The target, a bacterial transcriptional regulator of the FadR/GntR family, posed a problem of mixed chemistry. Its largely helical site placed aliphatic and aromatic side chains among charged and polar ones, so a binder had to cover nonpolar surface without stranding groups that need water or a hydrogen-bonding partner.

Target sequence: MRHIDDEILAGRRVNGSRLPPERELAASLSVSRGAVREAIRALEAQGILSSGTGRSNGTRVDARPSDAMGRILRLQLALDVVSFADLTETRIALEKAACAAAAKVRAPVPLTRATDLLVQMHDAMQPDSFNALDTAFHVALAEAGDNRLMRDLTVAIREAVHLPILEAEHSLYWVGTMA

The starting design was a 66-residue minibinder with two helices joined by a loop.

Starting sequence: DPLKEYLQSMIAQADFLEEFVELIKDNKEISEEDKEEFQRLLKAIIERYDKLAIKFLEEEEEEEEE

Predicted complex (target, then binder):
Amino acid sequence: MRHIDDEILAGRRVNGSRLPPERELAASLSVSRGAVREAIRALEAQGILSSGTGRSNGTRVDARPSDAMGRILRLQLALDVVSFADLTETRIALEKAACAAAAKVRAPVPLTRATDLLVQMHDAMQPDSFNALDTAFHVALAEAGDNRLMRDLTVAIREAVHLPILEAEHSLYWVGTMA
Amino acid sequence: DPLKEYLQSMIAQADFLEEFVELIKDNKEISEEDKEEFQRLLKAIIERYDKLAIKFLEEEEEEEEE
């Protein structure tokens, strides 16, 4: 089976660059324009390409793999293919590893960003704000490490479990305010 | 139970963040003031969640005893 989507990307694309027109891709790959169009749609669904509007029309490399992975994980959670406990265990393992990697970086920048986020978390009074800041805190530590995939997977999992966590935080906040 | 899983995950996060604090103690490029500030803020956030978690578990026990 020929993987036309892989061949489209083999042209040494960088994030933000524009793809050649569909006719040019079809000619260079010796396939129909319809086959190119379908491959482009598949790459868009995977969060790799995006279509512009107006003057910036056409197709661009716009790799956002955490968005695509998050959508897949959310569906798997909703269908009980994976459990909230499985995602939580995996999230903790990834975040622990990211934290350890951040500690190996000798520059103070990761600590400064992390501390600023902790200050904001300390002052946050609403569950939505606290959850967003907690995510930003762990993302900042993951960005300090060498493994960009850990960052993207952490973001994807946190987006997939966003609603259950928010509901849990609202339950905790309600119990705390009523007591 | 999503709430119990969430609370248990906060305990695990507290553990590995305290390990992070221990790992950076030997980093002489970071001032002791910055290390202390990070640890102080981290402890405050952990205590906030611990207080809420304790209240939830006490409420749950009261409901089961009825």

All structures and binding effects described here came from computation rather than measurement. Each round mutated the parent sequence, meaning the best design so far. Positions up to 66 refer to the binder, and all higher numbers to the target.

## Round 1

For F to L at position 16, I to M at 24 and I to S at 45, predicted affinity held roughly steady. In the first helix, L16 still touched target E95, K96 and C99 but fell short of I92 and H138. M24 gave up L111, and S45, in the second helix, only grazed L118 and M121. Some loss of packing was apparently tolerable, but the parent sequence stayed.

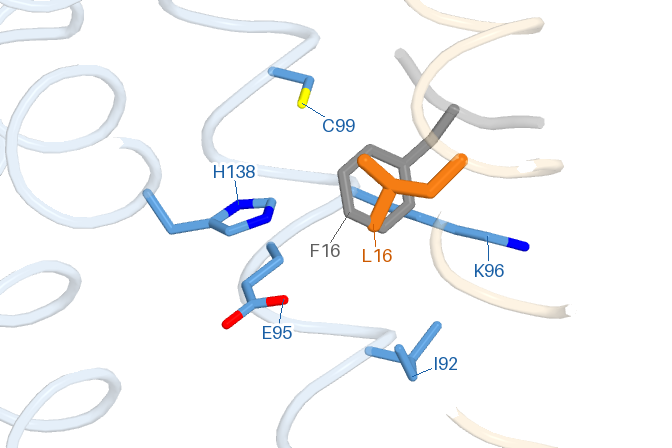
F to L at position 16 among target I92, E95, K96, C99 and H138, with the old side chain gray, the new one orange and target residues blue. The close-ups each come from a single predicted structure, whose polar contacts are dashed; the text follows the consensus of the predictions, so the two can differ.

## Round 2

Introduced into the parent sequence, F to Q at position 16, L to Y at 17 and Y to W at 49 greatly impaired predicted binding. No reliable complex emerged. L17 and Y49 had rested on target F137 and F130, so larger replacements may have crowded those rings while glutamine removed the aromatic surface at 16.

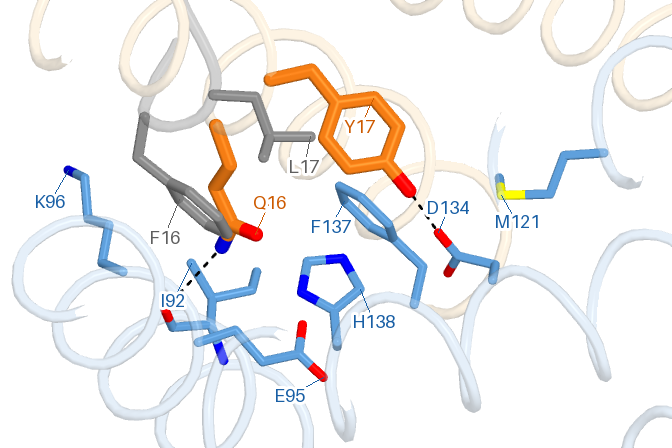
F to Q at position 16 and L to Y at 17, with target I92, K96, F137 and H138.

## Round 3

With Q to N at position 13, F to V at 20 and D to F at 34, computed affinity appeared far lower than the parent's. N13 kept its hydrogen bond to target R91 but lost those to H138 and R158. F20 had spanned C99, A102, A103 and L141, whereas valine reached only C99, plausibly leaving a nonpolar hollow underfilled. New packing of F34 against L111 and T112 did not compensate.

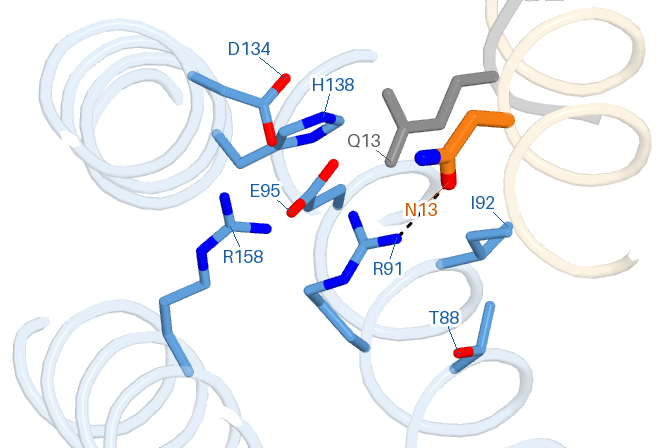
Q to N at position 13, with target R91, H138 and R158.

## Round 4

The prediction for Y to S at position 6, L to I at 17 and F to Q at 20 was severely impaired binding. The variant could not be placed with confidence. Y6 had lain across target I165, A168, E169 and L172 and hydrogen-bonded to E169, a reach that serine lacks. Glutamine at 20 would also have brought an amide into nonpolar surroundings.

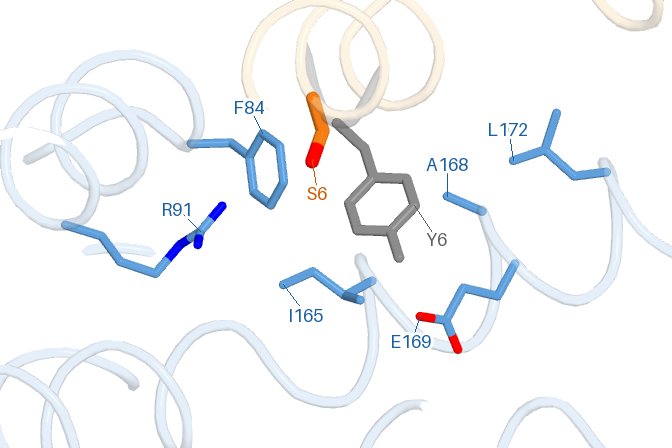
Y to S at position 6, overlaid on the parent's pose, with target I165, A168, E169 and L172.

## Round 5

For E to Y at position 5, F to Q at 16 and Y to L at 49, predicted affinity declined steeply. Y5 kept the contacts with target F84 and A85, while L49 nearly let go of F130. Q16 hydrogen-bonded to the I92 backbone but packed only against E95. That bond seemed a poor exchange for a ring that had also covered K96, C99 and H138.

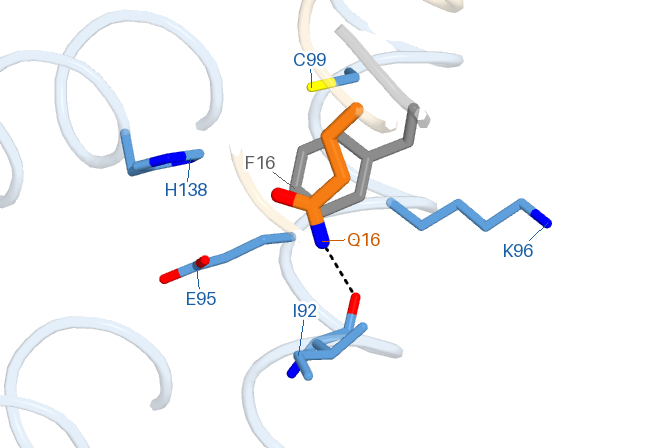
F to Q at position 16, with target I92, E95, K96, C99 and H138.

## Round 6

Placed in the parent sequence, Y to L at position 6, L to Y at 23 and I to S at 30 weakened modelled binding. L6 lost target I165, L172 and the hydrogen bond to E169, while Y23 simply continued to touch A103. In the loop, S30 surrendered the packing against P108 and most of that against L111. Either truncation could have contributed.

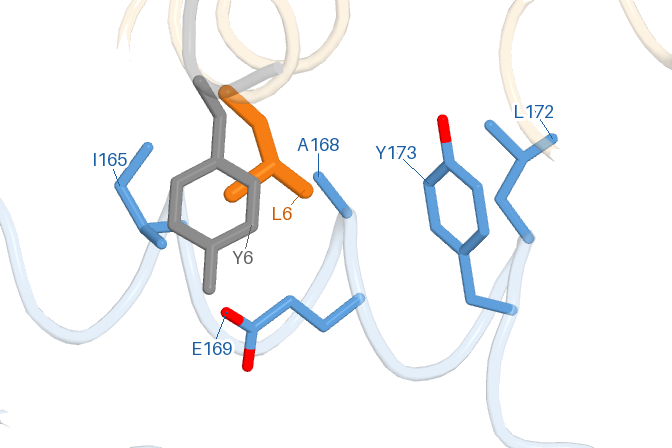
Y to L at position 6, with target I165, A168, E169 and L172.

## Round 7

With L to E at position 17, F to K at 20 and R to H at 48, predicted affinity seemed far below the parent's. No dependable binding arrangement was found. Charges at 17 and 20 would have faced target F137 and L141, where shedding water is costly. Histidine was probably also too short for R48's hydrogen bonds to the M121 and A124 backbone.

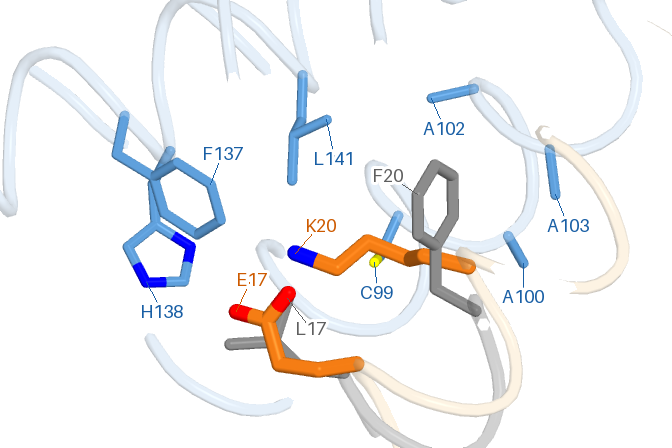
F to K at position 20 and L to E at 17, overlaid on the parent's pose, with target C99, A103, F137 and L141.

## Round 8

The computed result for Q to T at position 13, E to D at 29 and K to V at 55 was improved binding. T13 abandoned the hydrogen bonds to target R91, H138 and R158, D29 settled against R106, and V55 made no lasting contact. Elsewhere, binder E19 formed a salt bridge with K96 and N27 bonded to the A103 backbone. Those contacts had also arisen in less successful variants, so the gain was not clearly explained, although Q13's network was evidently dispensable. All three mutations passed into the new parent sequence.

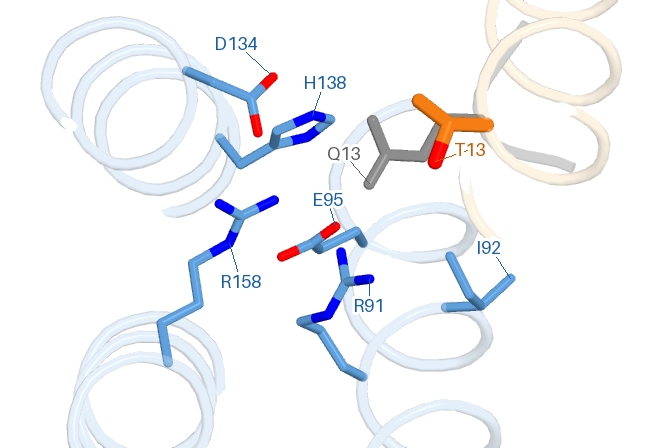
Q to T at position 13, with target R91, I92, H138 and R158.

## Round 9

For F to Y at position 16, L to H at 17 and F to Y at 38, predicted affinity declined. Y16 kept the ring's contacts and added hydrogen bonds to target E95 and H138. H17 stayed on F137 and also bonded to H138, while Y38 extended to L111 and F137. The added bonds may not have repaid the cost of burying polar groups.

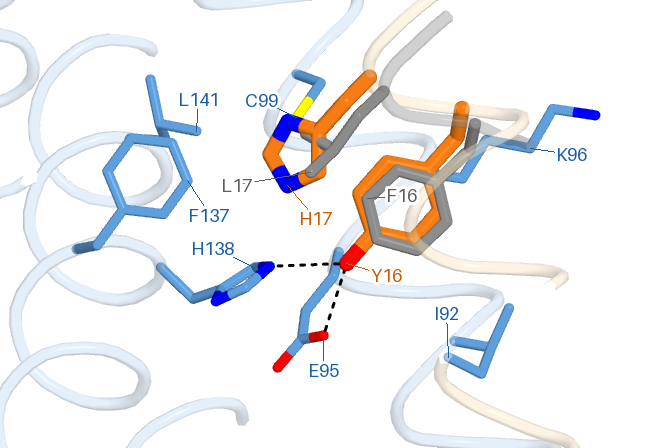
F to Y at position 16 and L to H at 17, with target E95, F137 and H138.

## Round 10

Introduced into the parent sequence, P to I at position 2, Q to I at 39 and D to K at 50 strengthened predicted binding. Proline had only brushed target F84 and P164, whereas isoleucine packed against both. This nonpolar contact was the most direct explanation, since positions 39 and 50 had no persistent target contact before or after, but indirect effects could not be excluded. All three were carried forward.

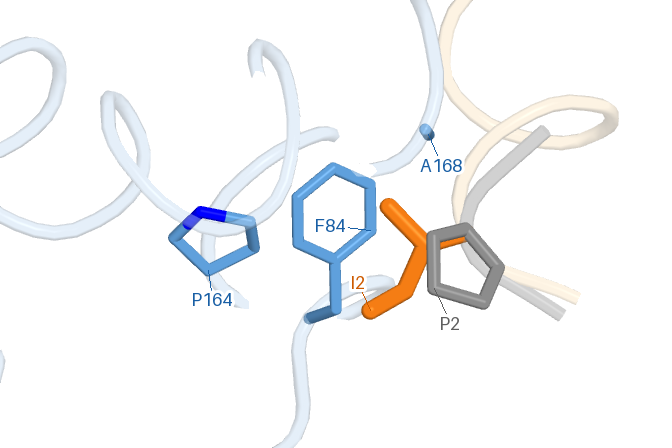
P to I at position 2, with target F84, P164 and A168.

## Round 11

With F to Y at position 16, N to Y at 27 and L to F at 41, modelled affinity appeared lower than the parent's. Y27 spread over target K104, V105 and R106, trading a backbone hydrogen bond at A103 for one at R106, and F41 added H122. Y16 again bonded to E95 and H138. Its recurrence in a weaker variant suggested, without isolating the effect, that the hydroxyl was unwelcome.

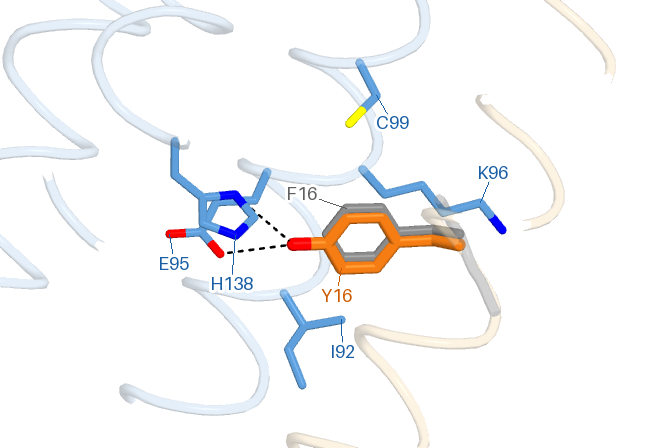
F to Y at position 16, with target I92, E95, K96, C99 and H138.

## Round 12

The prediction for S to Y at position 9, M to I at 10 and E to W at 19 was impaired binding. S9 had hydrogen-bonded to target R91 and touched I92; tyrosine instead reached F84 and I165 and bonded to D134 and R158. Nearby, binder I2 lost F84 and A12 lost I92, suggesting that the bulk displaced its neighbors. I10 made no stable contact, and W19 replaced the K96 salt bridge with packing alone.

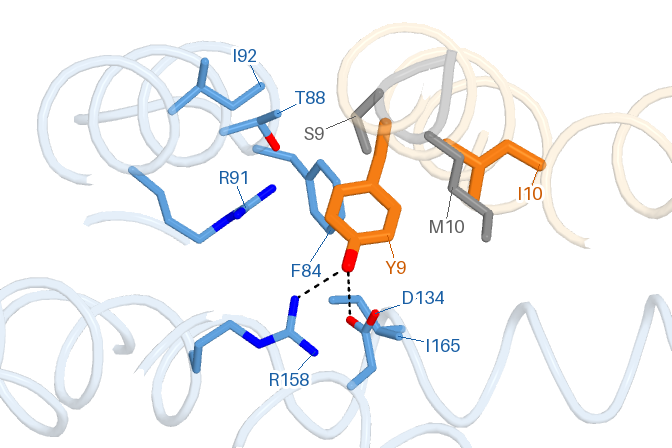
S to Y at position 9 and M to I at 10, with target F84, R91, D134 and R158.

## Round 13

For F to Q at position 20, D to Q at 29 and L to F at 42, predicted affinity fell sharply. The complex could not be modelled reliably. D29 had touched target R106 and L42 had touched L118, but suspicion fell mainly on the loss of F20, whose replacement had accompanied large declines before.

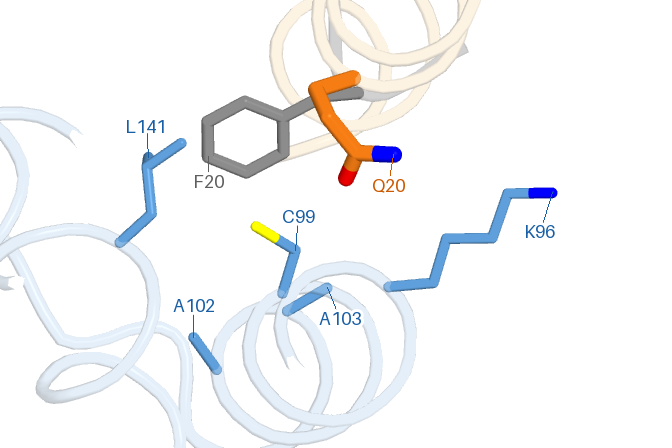
F to Q at position 20, with target C99, A102, A103 and L141.

## Round 14

Placed in the parent sequence, L to I at position 3, E to F at 19 and F to Y at 20 greatly weakened computed binding. I3 lost target L172, and F19 forfeited the K96 salt bridge without finding another partner. Y20 retained C99, A103 and L141 but lost A102, which suggested that this hollow might not accommodate even an added hydroxyl.

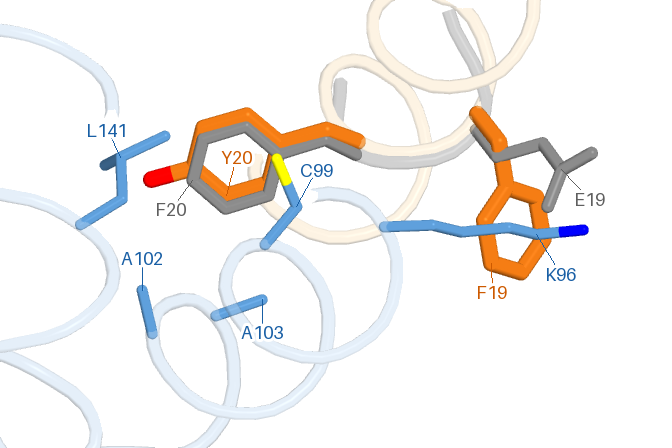
F to Y at position 20 and E to F at 19, with target K96, C99, A102, A103 and L141.

## Round 15

With I to M at position 24, I to F at 45 and R to L at 48, predicted affinity seemed about the same as the parent's. M24 stayed on target A103, and F45 kept L118 and M121 while exchanging H122 for F137. L48 lost the backbone hydrogen bonds but still touched F130. This part of the second helix appeared permissive, and the parent sequence was retained.

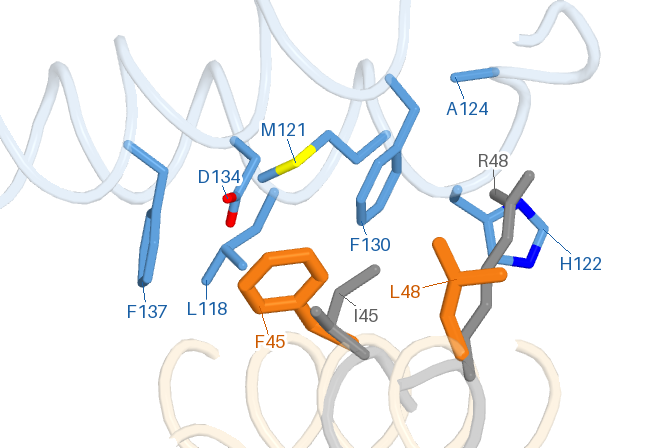
I to F at position 45 and R to L at 48, with target L118, M121, F130 and F137.

## Round 16

The computed result for L to I at position 3, L to D at 23 and F to L at 38 was essentially unaltered binding. I3 loosened from target A168 and L172, D23 kept A103 but lost A100, and L38 only skimmed L111, T115 and L118. New contacts from binder Y6 and L7 to L172 may have compensated. The mutations were not kept.

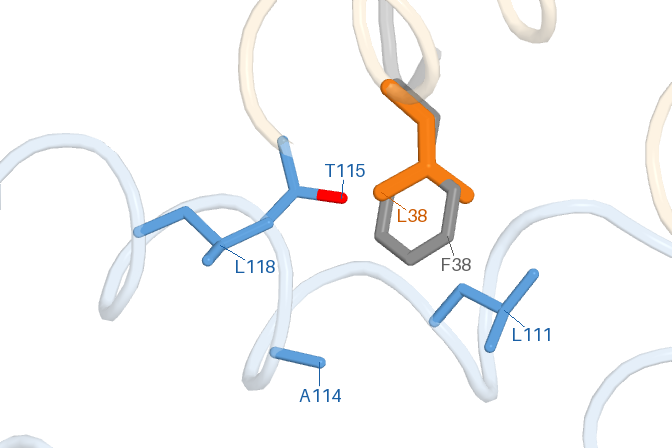
F to L at position 38, with target L111, A114, T115 and L118.

The best design was therefore that of round 10, carrying I2, T13, D29, I39, K50 and V55. It ranked far above the start in predicted binding, with a confidently modelled interface.

Final sequence: DILKEYLQSMIATADFLEEFVELIKDNKDISEEDKEEFIRLLKAIIERYKKLAIVFLEEEEEEEEE

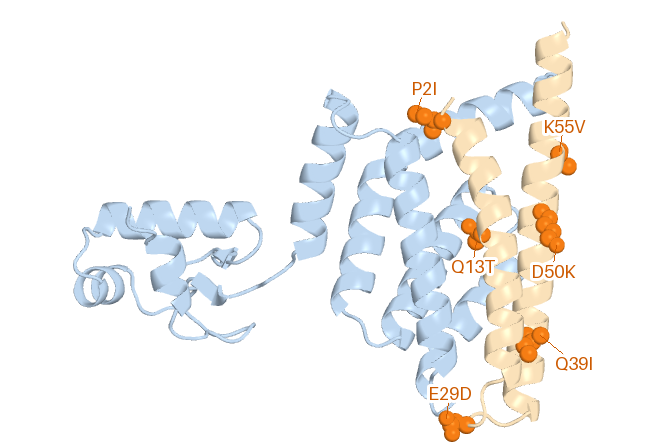
The whole final complex, with the target pale blue, the binder pale orange and side chains that differ from the start as orange spheres.

Although no mutation was tested alone, the predictions favored an interface carried by nonpolar side chains on the binder's first helix. Foremost was phenylalanine at 20, against target C99, A102, A103 and L141; every replacement accompanied a large predicted loss. Position 16, beside I92, K96 and C99, suited phenylalanine and tolerated leucine. Also favored were leucine at 17 against F137, tyrosine at 6 against I165 and E169, and isoleucine at 2 against F84 and P164. The preferred polar contacts were a small serine at 9 bonded to R91 and glutamate at 19 paired with K96, while position 13 needed no hydrogen bond to the target.

The second helix covered the surface around target L118 and M121, with latitude at positions 38, 45 and 48. The predictions argued against polar or charged groups at 16, 17 and 20, smaller residues at 6 and 20, and bulky aromatics at 9 and 19, even where these brought extra hydrogen bonds.